Mutating a minibinder against a polymerase nucleotidyl transferase domain

The target is a polymerase nucleotidyl transferase domain-containing protein from Pseudomonadota.

Target sequence: MKKSAADLLNAHLATISEACERFDVQTLGLFGSGATGSFEPGSSDLDFLVTFKPEAARRAFDNFFGLSERLEEILGRKVDLVTAQSIRNPYLRREVEQSLVPVYAANTTEVVG

Starting binder sequence: RYERMVDVLVSFAKEQGPEEEAIEGFEEEAKKFAEELEKEEEDSEEAKKRFRETMKEEFEELQQ

The two are predicted to dock like this:
């Protein structure tokens, strides 16, 4: 039995922030079971909503996979990244809207978690 | 699993401004490949690498 994924993210915030800078991330937010505190360390993937910087749109493909791979290395588990425009499932959209916890922002937005 | 990745890649393609017909073709090929990978029980790391490489080639063709 473990705490929310926010505790895991807090332990690695500097490294996560470096990865977000490297891969041109504008914002990163945690949602789903990790954000709600029902995190099961042995089985749960971590779900993140990502927005990449608009000036890096040509690199979005590579940044998406690079960020995913790096976050899995940092956090020791599988991660799923989605973008707002990619969400077609209304249940997923509602889950994101109801549970999103900010983790990183390239601007001065506070990191919550 | 690969279905979410297909949706993300399609969203990137839409941001680049290609025509809807080209995007639909890309999406169809990506979904077909994702289905093939999900049927394989091989480790997701190798399957994910193959998915990334295949999709990058098709994505770059879409971008011209």
């Amino acid at each position: 039995m473990k705490k929310s994924a926010a505790d895991l993210l807090n332990a690695h915030l500097a490294t996560i922030s470096e990865a977000c800078e490297r891969f041109d991330v504008q914002t990163l937010g945690l949602f789903g079971s990790g954000a709600t505190g029902s995190f099961e360390p042995g089985s749960s993937d971590l779900d993140f909503l990502v927005t990449f910087k608009p000036e890096a749109a040509r690199r979005a493909f590579d940044n998406f996979f690079g960020l995913s791979e790096r976050l899995e290395e940092i956090l020791g588990r599988k991660v799923d990244l989605v973008t707002a425009q990619s969400i077609r499932n209304p249940y997923l959209r509602r889950e994101v809207e109801q549970s999103l916890v900010p983790v990183y922002a390239a601007n001065t937005t506070e990191v919550v978690g | 699993r690969y279905e979410r990745m297909v949706d993300v890649l399609v969203s990137f393609a839409k941001e680049q401004g290609p025509e809807e017909e080209a995007i639909e073709g890309f999406e169809e090929e990506a979904k077909k490949f994702a289905e093939e990978l999900e049927k394989e029980e091989e480790d997701s790391e190798e399957a994910k690498k193959r998915f990334r490489e295949t999709m990058k080639e098709e994505f770059e063709e879409l971008q011209q």

All structures and effects described here were computed by a prediction model, not measured, and real binding may differ.

1. S11→Y+Q16→R, both in binder helix 1, left predicted binding about the same as in the template, the best design so far and here the starting sequence. Y11 still lay against target Q85 and S86 but lacked the serine's hydrogen bond to target T83. R16 gave up the glutamine's hydrogen bond to the backbone of target A57 and found no lasting partner. Neither bond therefore seemed essential. The template was kept.

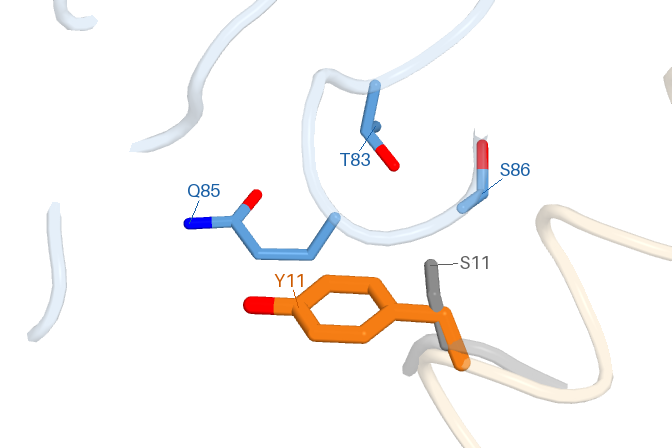
S11→Y beside target T83, Q85 and S86, with the old side chain in gray, the new one in orange and target residues in blue. In every panel, a dashed line is a polar contact in that particular model; the description keeps to bonds found in a majority of the models.

2. S44→R+F59→Y made no appreciable difference to the likelihood of binding, by the model, and was not adopted. In the loop before helix 3, S44 had only grazed target K78, and R44 put a positive charge near that lysine. In helix 3, Y59 packed against target F61 as the phenylalanine had, plausibly because it kept the aromatic ring.

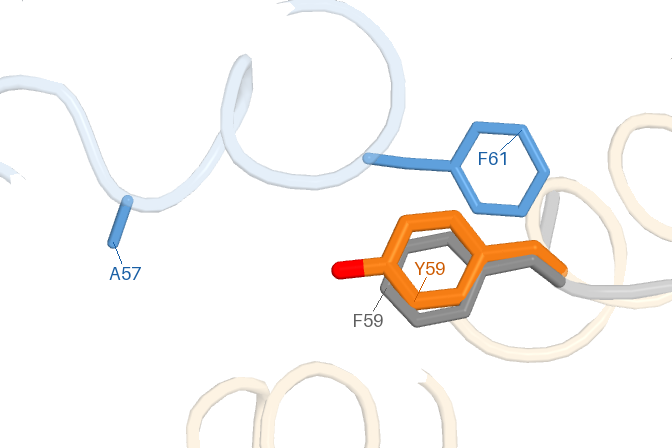
F59→Y with target A57 and F61.

3. M5→N+E60→D was predicted to strengthen binding and became the template. In helix 1, M5 had touched target F64 and F65, while the shorter N5 touched only F64. Position 60, in helix 3, had no stable target contact with either acid. Elsewhere, binder R52 gained a salt bridge to target E69, and binder E45 no longer sat near the like charge of target E72, although binder K48 lost a hydrogen bond to target S68. Better charge pairing may explain the gain, but neither mutation was tested alone.

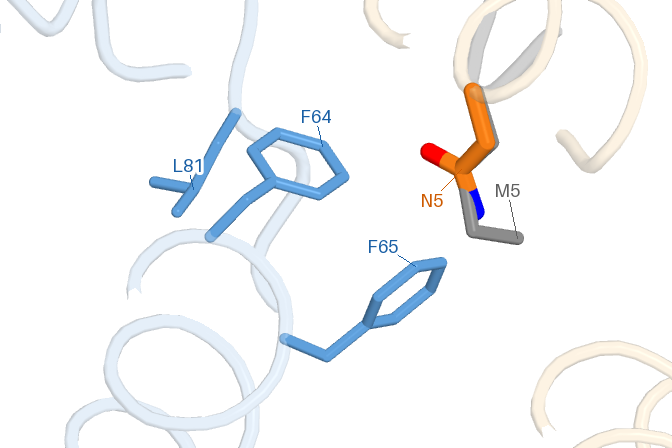
M5→N with target F64, F65 and L81.

4. V8→T+E15→F, in helix 1, was expected to hurt binding and was dropped. V8 had packed against target F64, V82 and S86. Threonine, similar in shape but with a hydroxyl replacing one methyl, kept F64 and hydrogen-bonded to S86 but lost V82. E15 had brushed target Q85, whereas F15 rested on target A57, and binder S11 lost its bond to target T83. A polar group in a largely nonpolar site may have cost more than the new contacts returned, including those of binder R4 with target D80 and V82.

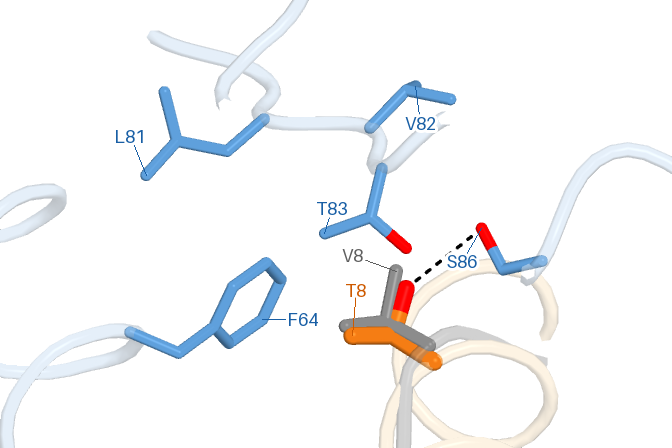
V8→T with target F64, L81, V82, T83 and S86.

5. With D43→L+R52→G, the binder was less likely to bind, by the model, so the template stayed. The loop residue D43 had formed a salt bridge with target K78, which leucine could not replace. In helix 3, R52 had packed against target F61 and F65 while pairing with target D62 and E69. Glycine left only a faint touch on F61, and it also tends to destabilize helices. Either mutation could have been responsible.

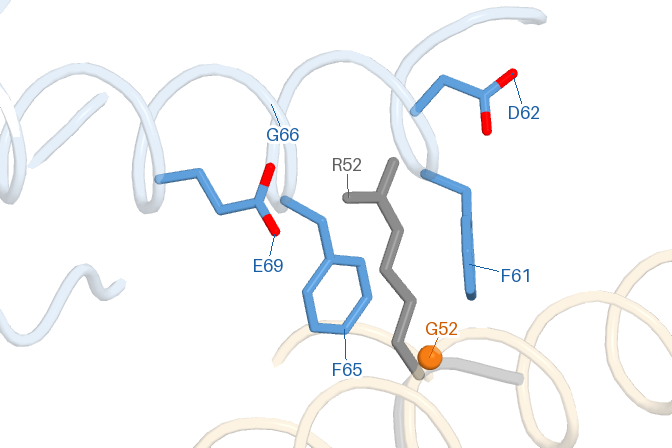
R52→G with target F61, D62, F65, G66 and E69.

6. R52→Q+K56→L, both in helix 3, was predicted to weaken binding and was set aside. Q52 kept target F65 and hydrogen-bonded to target E69, but lost target F61 and both salt bridges. L56 still packed on F61 and touched target D62, without the lysine's salt bridge to it. This acidic patch had thus lost both its positive partners, which small gains elsewhere apparently did not offset.

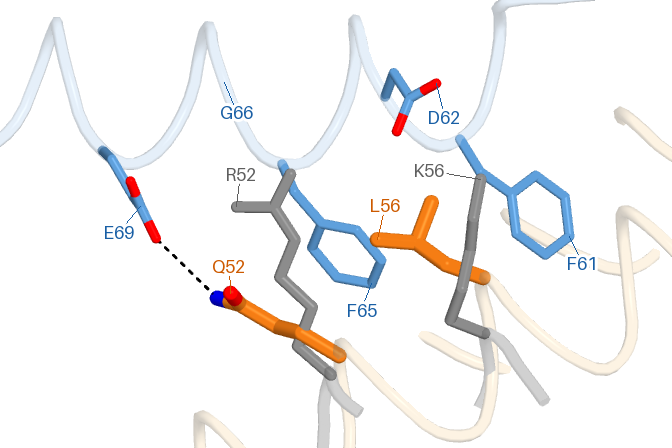
R52→Q and K56→L with target F61, D62, F65, G66 and E69.

7. V8→T+F12→L made binding much less likely, by the model, and was not kept. In helix 1, F12 had nestled among target F52, A60, F61, F64 and T83, whereas the smaller leucine reached only A60 and F64. T8 retained only target F64 of the valine's partners. The drop exceeded that of mutant 4, which also carried V8→T, suggesting that this aromatic pocket needed filling, although the two mutants also differed at position 15.

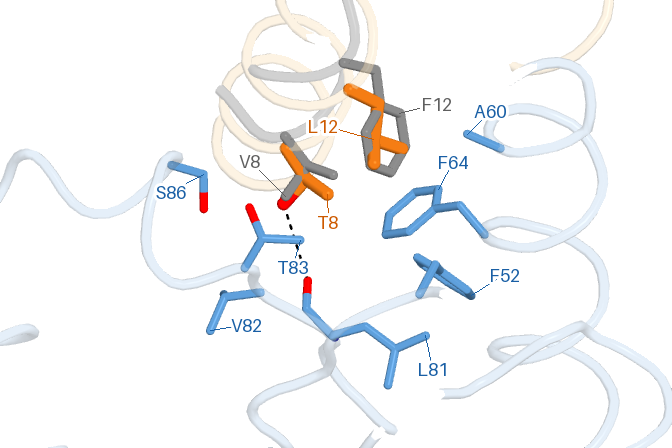
F12→L and V8→T with target F52, A60, F64, L81, V82, T83 and S86.

8. V8→N+D43→E+R52→F was expected to hurt binding severely and was discarded. The model could not place this binder reliably, so its new contacts were unknown. The mutations put a polar amide where valine had met target F64 and V82, lengthened the acid that had paired with target K78, and removed the charge facing target D62 and E69. Their effects could not be separated.

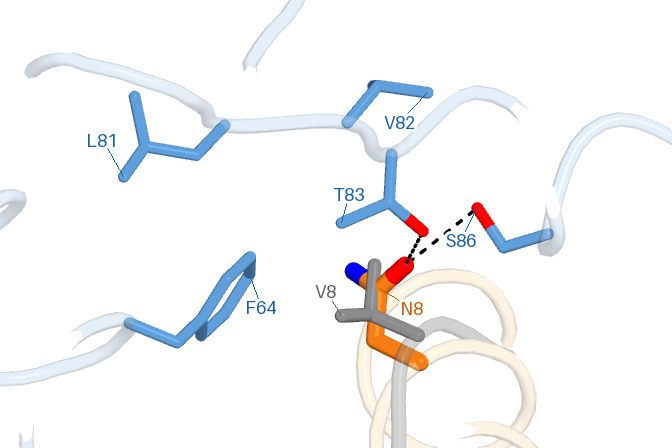
V8→N with target F64, L81, V82, T83 and S86.

9. For E15→Y+Q16→Y+K56→M, the model predicted much weaker binding, and the template stood. In helix 1, Y15 exchanged a glancing contact with target Q85 for one with target P54, and Y16 packed against target A57 and A60 instead of bonding to the A57 backbone. In helix 3, M56 kept target F61 but lost the salt bridge to target D62. That lost charge may have mattered, but the contacts did not readily explain so large a drop.

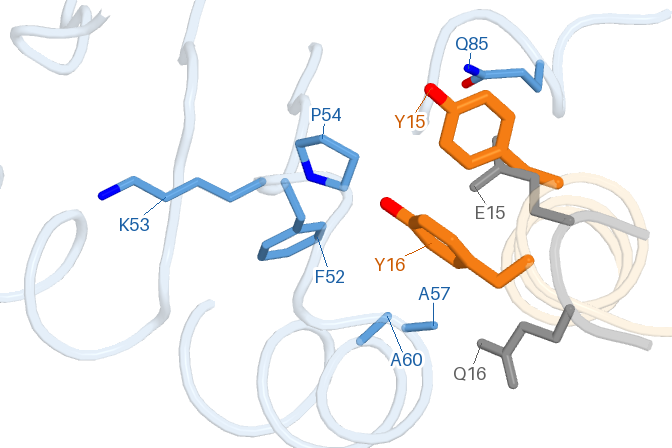
Q16→Y and E15→Y with target F52, K53, P54, A57, A60 and Q85.

10. E27→P+R52→K was predicted to weaken binding greatly and was not carried forward. P27 lost the glutamate's salt bridge to target R88, and proline, lacking a backbone NH, may have disturbed helix 2. K52 kept target F65 and E69 but not F61 or D62. Lysine preserved the charge, yet its single amino group seemed unable to span two acids as arginine's broad guanidinium group had.

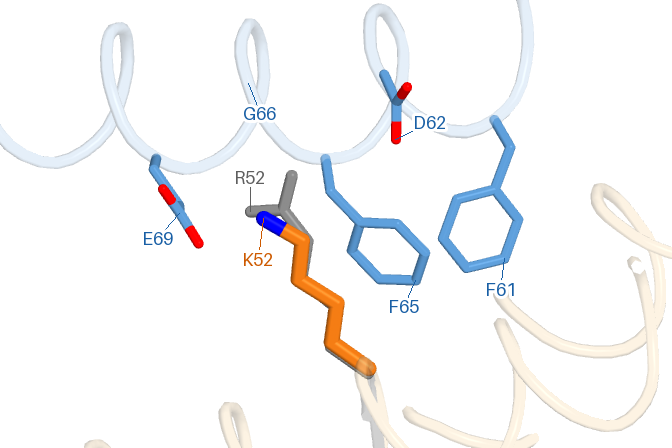
R52→K with target F61, D62, F65, G66 and E69.

11. R52→Q+F59→L left the binder less likely to bind, by the model, and was dropped. This time Q52 held only target F65, while L59 still packed against target F61. Other contacts also disappeared: binder F12 with target F52, binder Q16 with target A57, and binder F51 with target F65. As in mutant 6, losing the arginine's salt bridges was a plausible cause, though the smaller residue at 59 may have contributed.

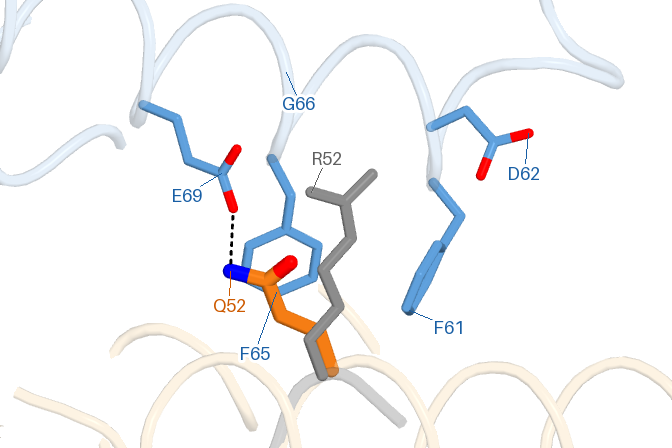
R52→Q with target F61, D62, F65, G66 and E69.

12. A large loss of binding was predicted for F12→W+R52→F, so the template was unchanged. W12 kept the pocket's aromatic residues and target A60 but lost target T83, and neighboring binder residues N5, S11 and Q16 lost contacts too, as if the larger ring had shifted helix 1. The binder's new F52 packed against target F61 and F65 but could not pair with D62 or E69. Packing alone appeared a poor substitute for arginine.

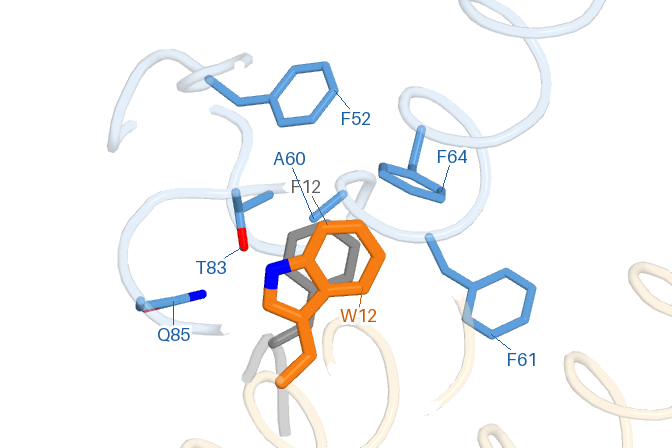
F12→W with target F52, A60, F61, F64, T83 and Q85.

13. V8→L+D43→W was expected to hurt binding badly and was not adopted. No trustworthy arrangement of the complex emerged. Leucine stayed nonpolar but may have been too large for the valine's place among target F64, V82 and S86, while tryptophan removed the charge that had paired with target K78. Without contacts to inspect, both explanations remained tentative.

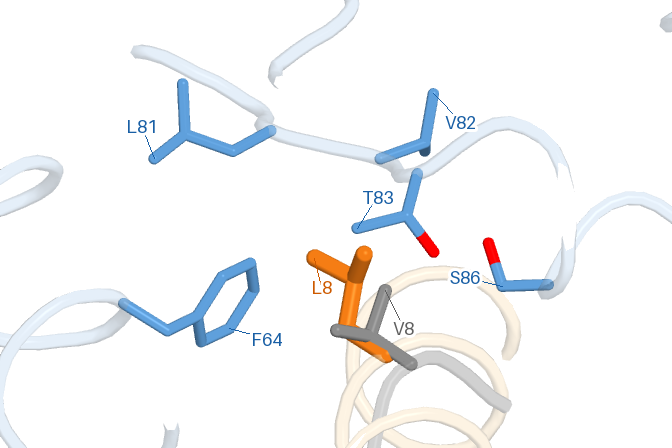
V8→L laid onto the template's pose, with target F64, L81, V82, T83 and S86.

14. R1→S+E45→K made the binder more likely to bind, by the model, and became the template. At the N-terminus, R1 had scarcely reached target D80. S1 hydrogen-bonded to it through the backbone, and binder R4 gained a salt bridge to the same aspartate. That bridge had also appeared in less favored mutants, so it was no guarantee of a gain. Position 45, in helix 3, made no stable contact before or after, though a positive charge may have suited the acidic target surface nearby.

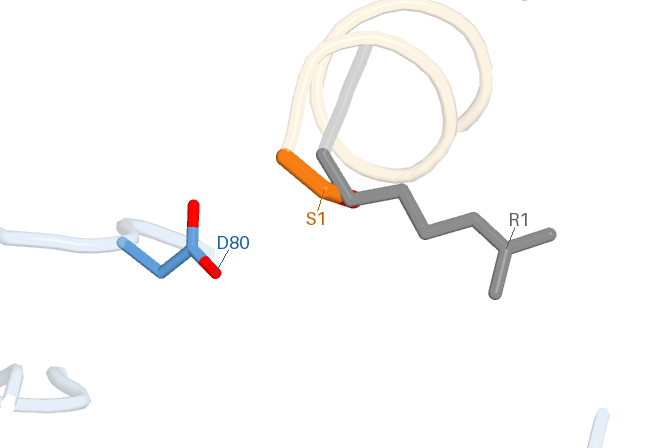
R1→S with target D80.

15. D43→N+K48→I+K56→Y was predicted to weaken binding sharply and was discarded. N43 lost the salt bridge to target K78. In helix 3, I48 traded a salt bridge with target E72 for a light touch on K78, and Y56 kept target F61 but lost D62. Even the unchanged binder R52 let go of D62. Together, these losses suggested that the charge pairs along this side of the interface mattered as a group.

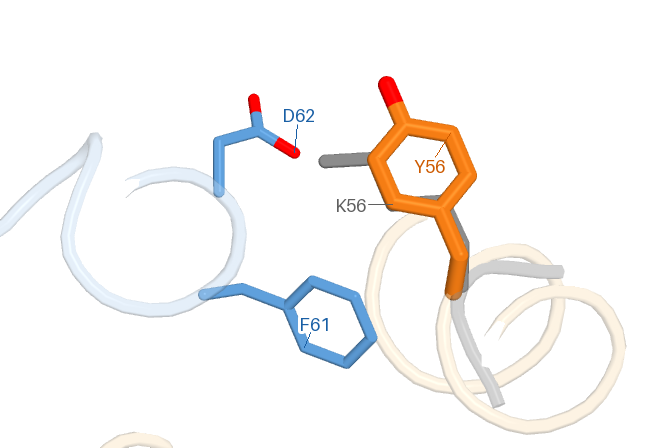
K56→Y with target F61 and D62.

16. K49→R+Q63→L was expected to help binding and was carried forward as the template. Both positions lay in helix 3, and neither made a persistent target contact before or after mutation. Arginine and leucine both suit helices, so an effect on the binder's own fold was possible, but the contacts did not explain the gain.

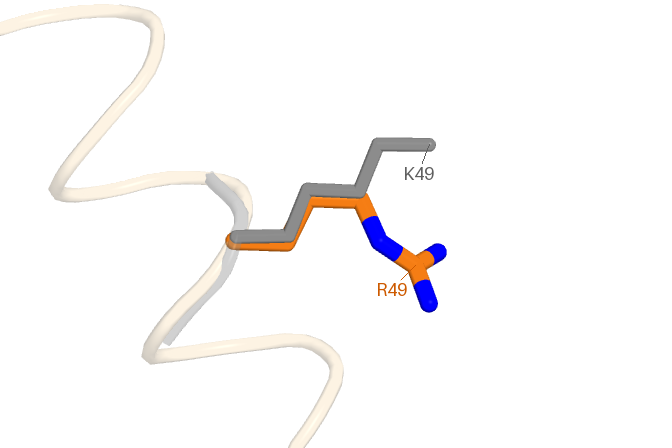
K49→R, with no target residue close enough to be drawn.

17. The model predicted stronger binding for S11→A+Q16→L+P18→V, which became the template. In helix 1, A11 kept its packing against target Q85 and S86 without the bond to T83, and L16 packed against target A57 in place of the backbone hydrogen bond. V18, in the following loop, had no steady target contact, like the proline before it. Binder D43 added packing against target K78. Since mutant 1 had lost the same hydrogen bonds without gaining, modest nonpolar, helix-favoring residues may have fitted better here, though V18 could also have contributed.

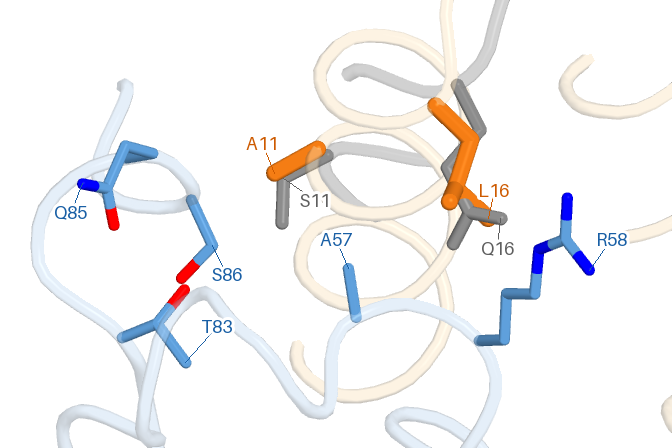
S11→A and Q16→L with target A57, R58, T83, Q85 and S86.

18. With F51→L+R52→I, binding was far less likely, by the model, and the template was retained. In helix 3, L51 lost the phenylalanine's contact with target F65. I52 still packed against target F61 and F65 but formed no salt bridges, and binder D43 lost hold of target K78. As in mutant 12, a nonpolar residue at 52 seemed to do only half of arginine's job, here alongside the loss of a neighboring ring.

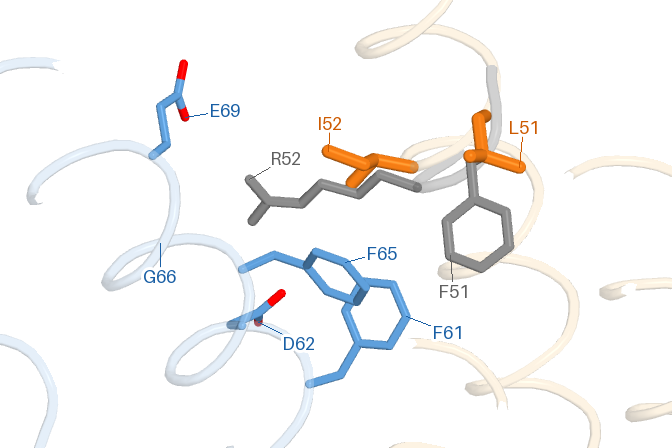
R52→I and F51→L with target F61, D62, F65, G66 and E69.

The best design overall was mutant 17, which combined the mutations of mutants 3, 14, 16 and 17. It had a confidently modelled interface and was predicted to be far more likely to bind than the starting design.

Final binder sequence: SYERNVDVLVAFAKELGVEEEAIEGFEEEAKKFAEELEKEEEDSKEAKRRFRETMKEEFDELLQ

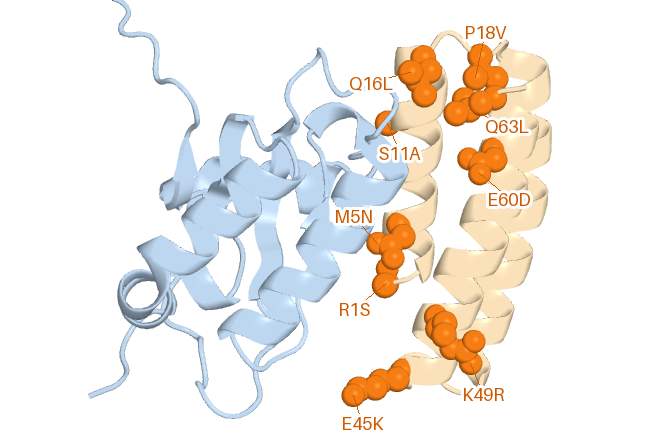
The final complex, with the target in pale blue, the binder in pale orange and side chains that differ from the start as orange spheres.

The predictions favored a nonpolar center covering target F61, F64 and F65. Binder helix 1 supplied V8, L9 and F12, and helix 3 supplied F51, M55 and F59. Fit appeared to matter as much as hydrophobicity: mutants with a polar or larger residue at 8, or a smaller or larger one at 12, were all less favored than those with valine and phenylalanine. Toward the edge, alanine at 11 and leucine at 16 suited target Q85, S86 and A57, and tyrosine was tolerated at 59.

Around that center, the predictions favored complementary charges. Arginine at binder position 52 stood out, packing against target F61 and F65 while pairing with D62 and E69, and every mutant that replaced it fared worse, even with lysine. Binder K56 paired with target D62, K48 with E72, and R4 with D47 and D80, while the binder's acids D43, D7 and E27 met target K78 or R88. Because mutations always came in groups, these preferences remain inferences. By the model, the changes to avoid were resizing the residues at 8 and 12, trading salt bridges for extra nonpolar bulk, and probably placing proline or glycine within a helix.